Scientist: The target is a DUF3617 domain-containing protein: MRHNVRLLTSAAILSAVFTLTQSNAAGPQEWDGDFHPAKVSYLAYSGTLSEKQPPKIGKQKVSLMIEGQLARDLFASIGPDEKDACGEGTGLRIRRRGDVSCTFDKESKASPYTCYIGVDLKTGRSTAGSIC

The starting minibinder is: DKRQIKKIKSYILKLAQKRRFPKKNDDDDVDKFDEKFFKKALKKYLKYLIKNGKVSEDELEEILEFVLKQLEKQGYDAEKFKKIFKEALEEAKN

Co-folded model of the target and the binder:
Amino acid sequence: MRHNVRLLTSAAILSAVFTLTQSNAAGPQEWDGDFHPAKVSYLAYSGTLSEKQPPKIGKQKVSLMIEGQLARDLFASIGPDEKDACGEGTGLRIRRRGDVSCTFDKESKASPYTCYIGVDLKTGRSTAGSIC
Amino acid sequence: DKRQIKKIKSYILKLAQKRRFPKKNDDDDVDKFDEKFFKKALKKYLKYLIKNGKVSEDELEEILEFVLKQLEKQGYDAEKFKKIFKEALEEAKN
Repeated sequence: MRHNVRLLTSAAILSAVFTLTQSNAAGPQEWDGDFHPAKVSYLAYSGTLSEKQPPKIGKQKVSLMIEGQLARDLFASIGPDEKDACGEGTGLRIRRRGDVSCTFDKESKASPYTCYIGVDLKTGRSTAGSIC
Repeated sequence: DKRQIKKIKSYILKLAQKRRFPKKNDDDDVDKFDEKFFKKALKKYLKYLIKNGKVSEDELEEILEFVLKQLEKQGYDAEKFKKIFKEALEEAKN
């Protein structure tokens, strides 16, 4: 009984540490290691996004426009906010890391976070997903 | 400034694309297009540009001509855009 009190105390401390460690690793939403559905729109095109053309064989690109929870999570992950971004003075917050770009628009209540990435289908490499 | 004008053209095209500006003769696009929100966003940007001396009247005409050409080539309703742009510009000057 007395050695069980010491073991229980040590087990309680180790359990608290393990619980805190596991909770910190999970973040706000529990990680389950699975795919989740996401709200994504796509645009297949050739040329540039500002001067886009219908897709042509061997020159096709796709832009993915991501909204919802995934866009929010991507925005949170790729800071900081970009200075001198396209759309200066509009109050938009823009973040960019490589070919991933995201915007936060507080005035778009239904979908305030939007993220973009593109794929060049000729090479399989990423490319810009938005005009700026 | 040439670089500044390119940024302005790019943002206006991005805004039209993001907001799903209607295609010519496509009633489904009209149902999904929030014209009031689009005009408000465009007006806010134009007001910033004018207030801070970022564009001249000649540069605004260059920007509008370029944007209208791209929108028409891409099948958008360029006449509707021209109307909204001019309304937003007049309101931004007030």

All structures and binding outcomes here are predicted, not measured.

The first candidate carries Q4Y and Y11F in helix 1 and A41K in helix 3. What happens?

Colleague: Binder Gln4 grazes target Glu88, Tyr11 rests on target Cys86, Gly87, Thr90 and Leu92, and Ala41 has no steady partner. Predicted affinity rises, making this the working design. Tyr4 hydrogen-bonds to Glu88, Phe11 keeps the packing, and Lys41 forms salt bridges with target Asp105 and Glu107. Charge pairing may help, though no mutation is isolated.

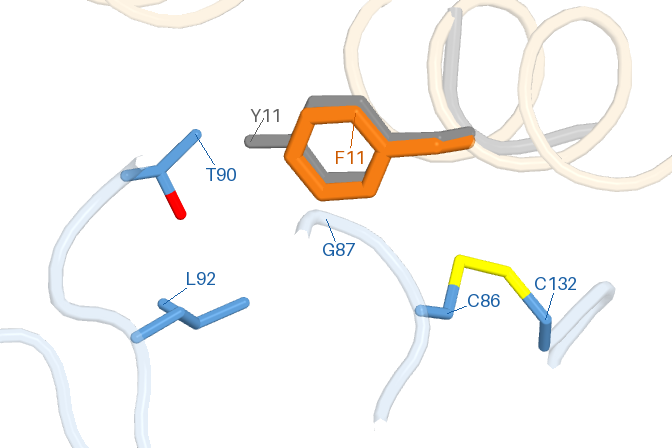
Y11F beside target Cys86, Gly87, Thr90 and Leu92, with the old side chain gray, the new orange and the target blue. Each close-up shows one of several predicted models, with close polar atoms joined by dashes; some don't hold up in repeat predictions, and the text doesn't count them.

Scientist: What about Y45V, Q70N and Q74A?

Colleague: Tyr45 in helix 3 covers target Gly87, Glu88 and Thr90, while the helix 4 glutamines reach target Ser50, Glu51 and Lys52. The candidate comes out far behind in the prediction. Val45 retains only Thr90, both helix 4 positions disengage, and the binder shifts. The shorter side chains probably lack reach.

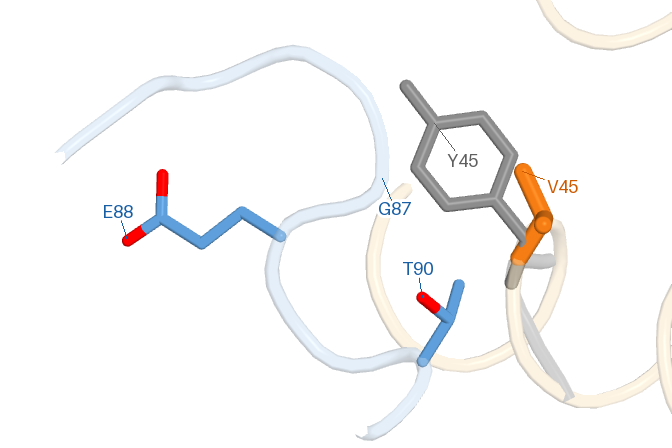
Y45V with target Gly87, Glu88 and Thr90.

Scientist: And K44Y with Y48K, in helix 3?

Colleague: Lys44 engages target Thr90 and Glu107, and Tyr48 meets target Glu88 and Gly89. Predicted affinity falls steeply. The binder cannot be placed reliably, so contacts offer no explanation.

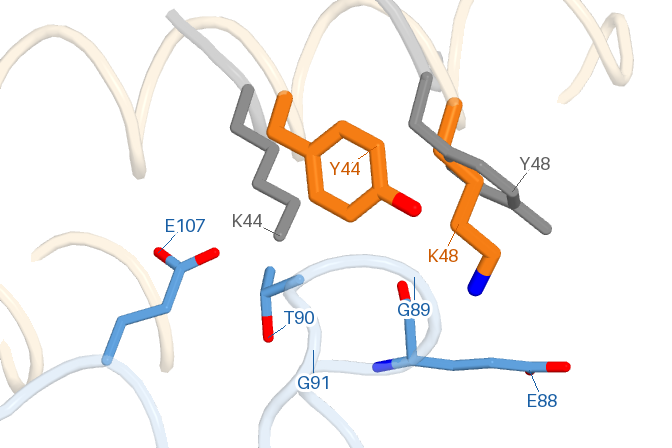
Y48K and K44Y with target Glu88, Gly89, Thr90 and Glu107.

Scientist: How do S10N and Y48H fare?

Colleague: Ser10 in helix 1 touches target Cys132, and Tyr48 hydrogen-bonds to target Glu88. The prediction is about level, so neither mutation stays. Asn10 lies against target Ile131, while His48 preserves tyrosine's contacts, apparently an adequate substitute.

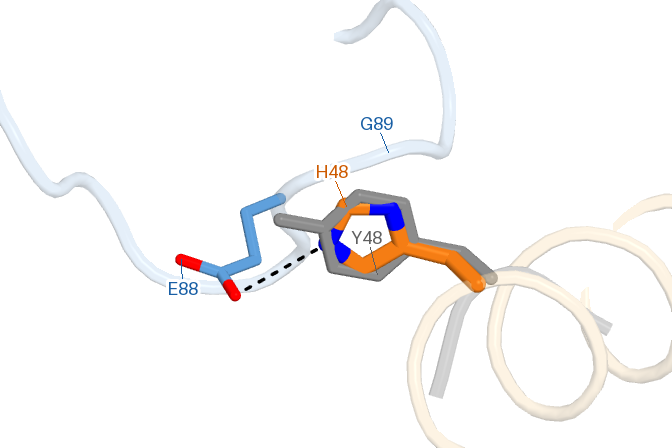
Y48H with target Glu88 and Gly89.

Scientist: What of K14L and F37Y?

Colleague: Lys14 in helix 1 hydrogen-bonds to the backbone of target Cys132, and Phe37 in helix 3 lies against target Glu107 and Ser108. Predicted affinity falls. Tyr37 adds a hydrogen bond to target Asp105, but Leu14 can only pack against Cys132. Losing that polar bond may outweigh the gain.

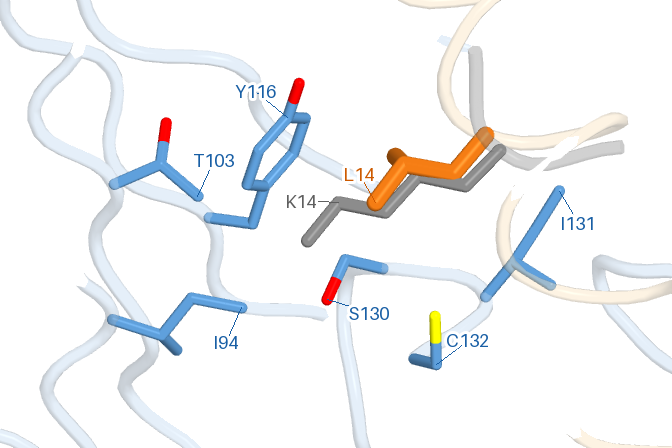
K14L with target Tyr116, Ile131 and Cys132.

Scientist: And F11Y, Q70I and A78L?

Colleague: Phe11 covers the target loop from Cys86 to Leu92, Gln70 touches target Glu51, and Ala78 in helix 5 has no steady contact. Predicted affinity is essentially unchanged, and the working design stands. Tyr11 keeps all its partners except Leu92, Ile70 still meets Glu51, and Leu78 finds none. Either ring seems acceptable at position 11.

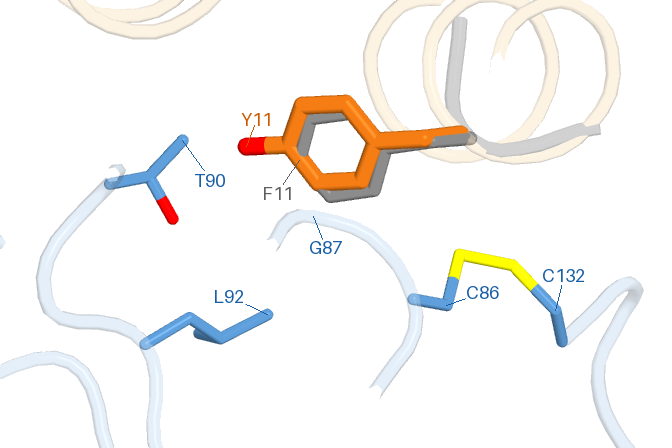
F11Y with target Cys86, Gly87, Thr90 and Leu92.

Scientist: What do F11N and Y45Q do?

Colleague: Both rings lie against the target loop bearing Gly87 and Thr90. This candidate comes out behind in the prediction. Asn11 hydrogen-bonds to the backbone of target Cys86 and touches Cys132, while Gln45 only skims the loop. Amides probably cannot replace the rings' broad packing surfaces.

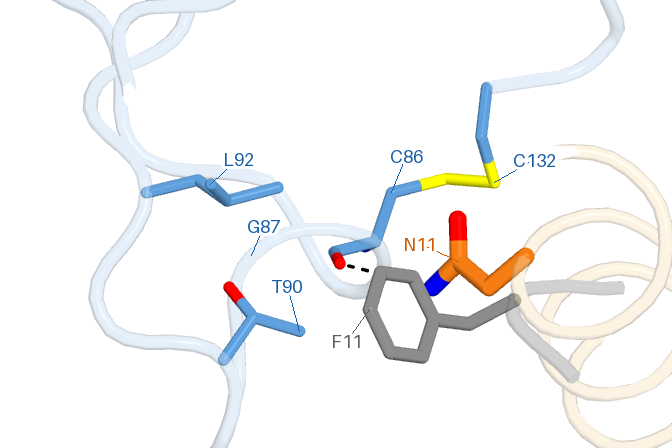
F11N with target Cys86, Gly87, Thr90 and Cys132.

Scientist: How about K7V, K14L and K44R?

Colleague: Lys7 in helix 1 touches target Cys86, Lys14 bonds to target Cys132, and Lys44 engages target Thr90 and Glu107. Predicted affinity falls. Val7 and Arg44 keep those partners, but Leu14 makes only glancing contact. Both candidates containing K14L trail, which suggests a role for that lysine without isolating it.

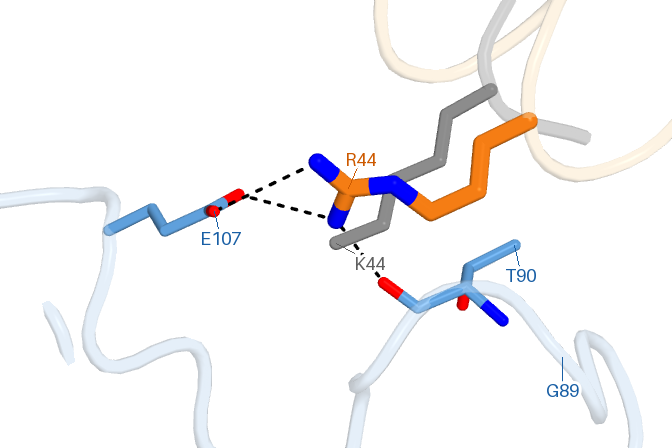
K44R with target Gly89, Thr90 and Glu107.

Scientist: And K18W with Y48N?

Colleague: Lys18 in helix 1 hydrogen-bonds to Thr103 and Thr114 on the target's strands, and Tyr48 meets target Glu88 and Gly89. The candidate comes out ahead in the prediction and becomes the working design. Trp18 spreads over target Leu92, Asp105 and Thr114, still bonding to Thr114. Asn48 keeps its packing but loses the Glu88 hydrogen bond, and binder Arg20 gains a salt bridge with target Glu67. The indole plausibly helps by combining a large surface with a hydrogen-bond donor.

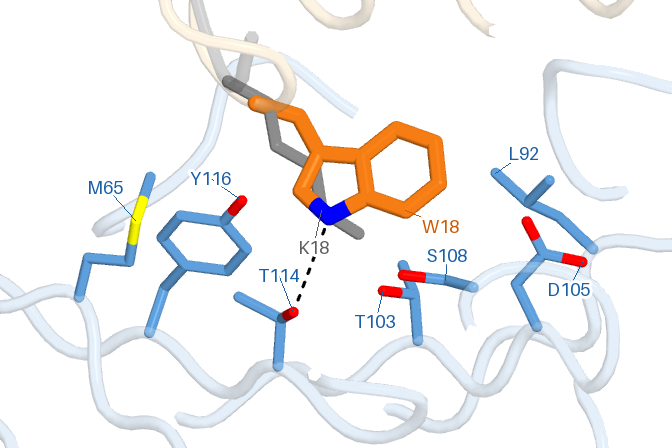
K18W with target Leu92, Thr103, Asp105 and Thr114.

Scientist: What follows from K41N and N48R?

Colleague: Lys41 pairs with target Asp105 and Glu107 and also contacts Thr90 and Leu92. Asn48 rests on target Glu88 and Gly89. Predicted affinity falls sharply. Arg48 bonds to the Gly89 backbone, but Asn41 has no lasting contact. The acidic patch likely needs a long, positive side chain.

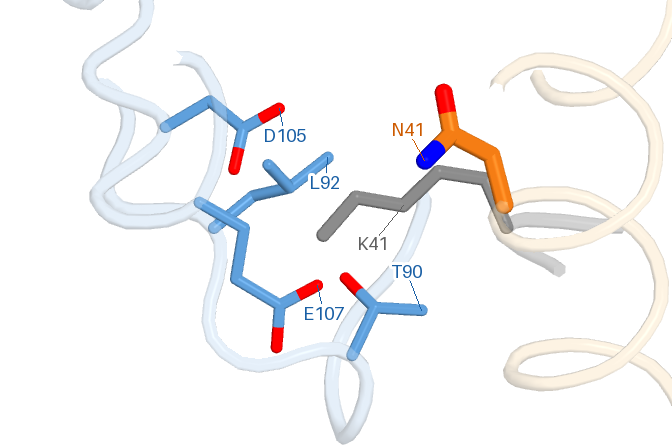
K41N with target Thr90, Leu92, Asp105 and Glu107.

Scientist: And Y45H with K54R?

Colleague: Tyr45 covers target Gly87 and Thr90, and Lys54, in a binder loop, pairs with target Glu88. The prediction is roughly a tie, so neither is kept. His45 retains the packing and bonds to the Glu88 backbone, while Arg54 maintains the salt bridge. Preserving ring and charge seems sufficient.

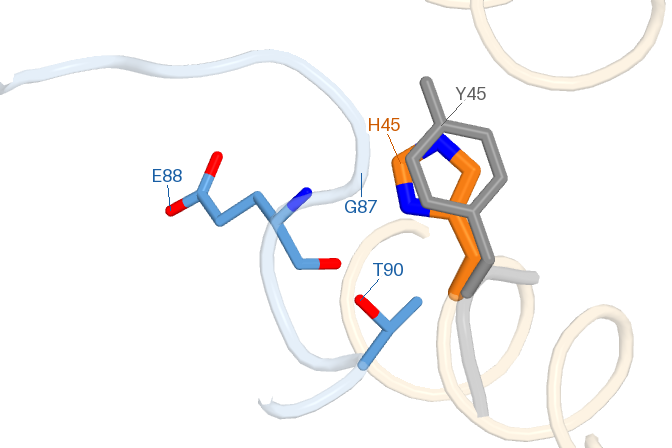
Y45H with target Gly87, Glu88 and Thr90.

Scientist: What about W18K and R19N, in helix 1?

Colleague: Trp18 covers target Leu92, Asp105 and Thr114, and Arg19 hydrogen-bonds to target Ser108. The pair comes out far behind in the prediction. Lys18 merely brushes the surface and Asn19 disengages. This fits a contribution from tryptophan, though losing arginine may matter too.

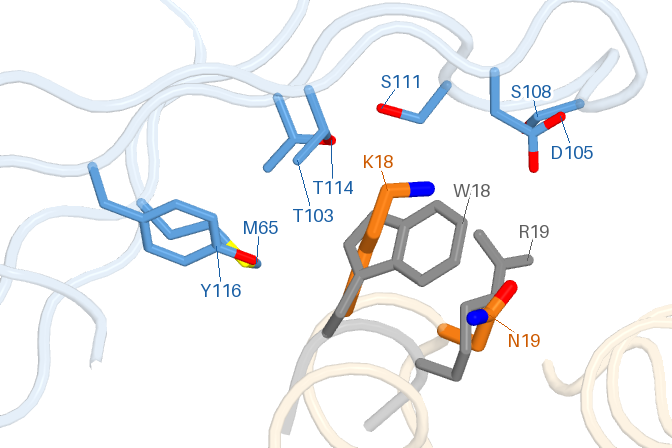
W18K and R19N with target Asp105, Ser108 and Thr114.

Scientist: How do Q17N and K44F compare?

Colleague: Gln17 in helix 1 bonds to the backbone of target Leu49 and touches Ile131, while Lys44 pairs with target Glu107. There is a large fall in predicted affinity. Asn17 bonds to target Lys52 instead, and Phe44 hardly reaches target Gly89. Shorter reach and lost charge could both contribute.

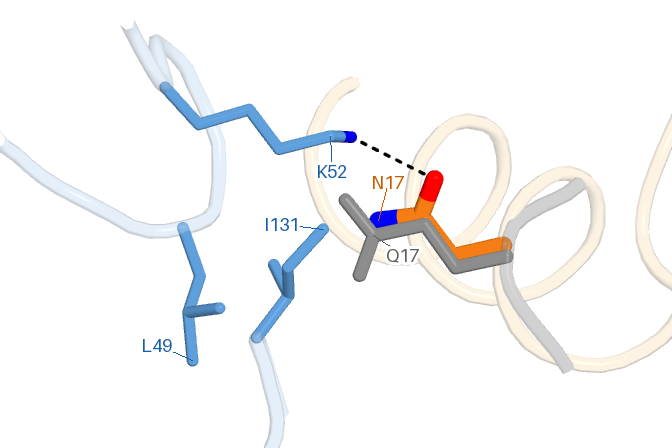
Q17N with target Leu49, Lys52 and Ile131.

Scientist: And F37K with N48Y?

Colleague: Phe37 sits against target Glu107 and Ser108, and Asn48 against target Glu88 and Gly89. The prediction puts this candidate behind. Tyr48 keeps those contacts, Lys37 only grazes Glu107, and binder Lys54 loses its salt bridge. Position 37 may need packing more than charge.

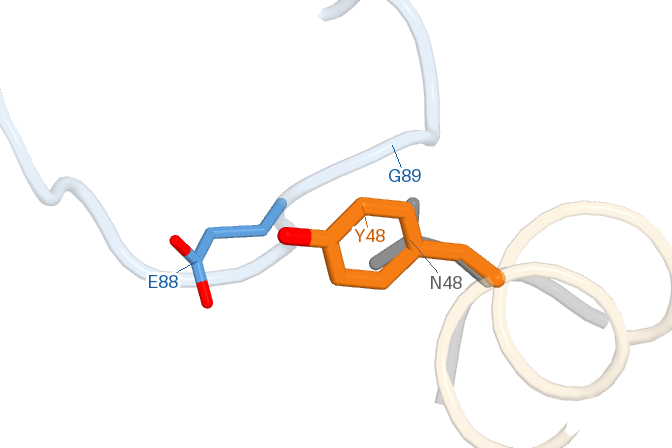
N48Y with target Glu88 and Gly89.

Scientist: What of Q17E, R20A and F37L?

Colleague: Gln17 contacts target Leu49 and Ile131, the binder's loop residue Arg20 engages target Ser41 and Glu67, and Phe37 meets target Glu107 and Ser108. Predicted affinity falls a long way. Glu17 switches to a salt bridge with target Lys52, Ala20 loses both partners, and Leu37 keeps its packing. The losses at 17 and 20 are the likelier causes.

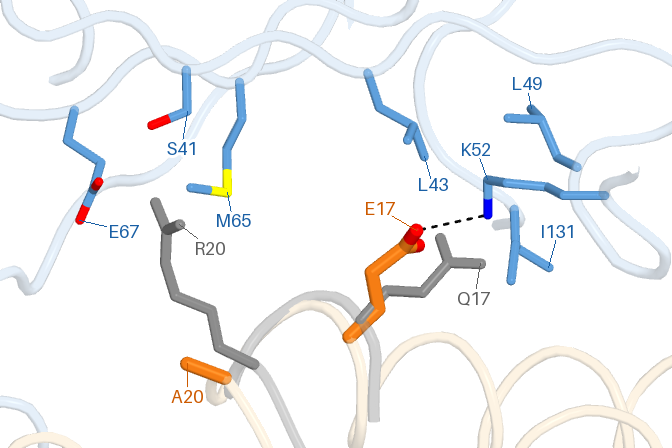
Q17E and R20A with target Ser41, Leu49, Lys52 and Glu67.

Scientist: And Q17I, F37Q and K54Y?

Colleague: Gln17 bonds to target Leu49, Phe37 covers target Glu107 and Ser108, and Lys54 pairs with target Glu88. This comes out far behind in the prediction. Ile17 and Gln37 make only faint contacts, and Tyr54 makes no steady one. Losing a hydrogen bond, packing and a salt bridge together probably explains it.

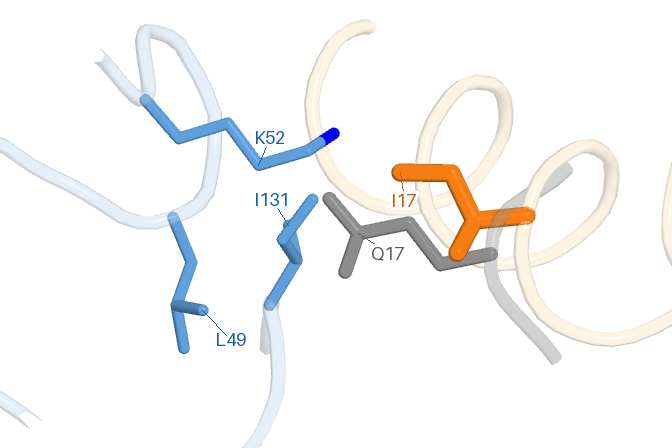
Q17I with target Leu49, Lys52 and Ile131.

Scientist: Which design is best overall?

Colleague: The one carrying Q4Y, Y11F, K18W, A41K and Y48N, far ahead of the start in the prediction and with a confidently modelled interface: DKRYIKKIKSFILKLAQWRRFPKKNDDDDVDKFDEKFFKKKLKKYLKNLIKNGKVSEDELEEILEFVLKQLEKQGYDAEKFKKIFKEALEEAKN

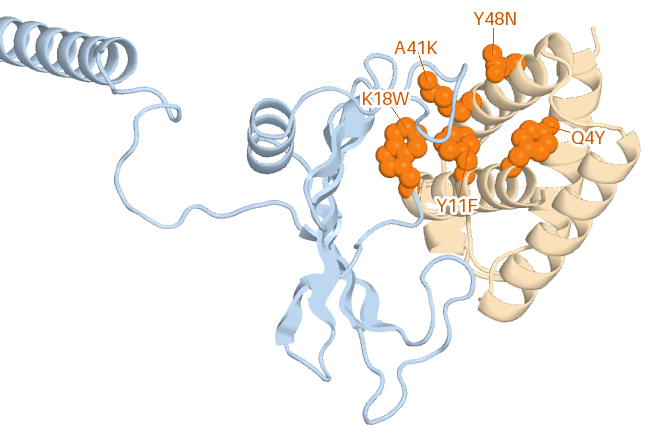
The final complex, with the target pale blue, the binder pale orange and mutated side chains as orange spheres.

Scientist: What does this target want from a binder?

Colleague: The predictions favor positive side chains facing its acids: binder Lys41 and Lys44 at the Asp105 and Glu107 patch, Arg20 at Glu67, and lysine or arginine at 54 for Glu88. They favor rings for packing: Trp18 on the target's strands, Phe37 by target Glu107, and, against the target's Gly87 loop, phenylalanine or tyrosine at 11 and tyrosine or histidine at 45. Binder Lys14, Gln17 and Gln74 supply long polar side chains that reach the target's backbone, while position 48 appears more tolerant.

They disfavor removing those charges, replacing those rings with small or flexible polar side chains, and shortening those polar residues or making them hydrophobic. Since every candidate combines mutations, each position's share remains an inference.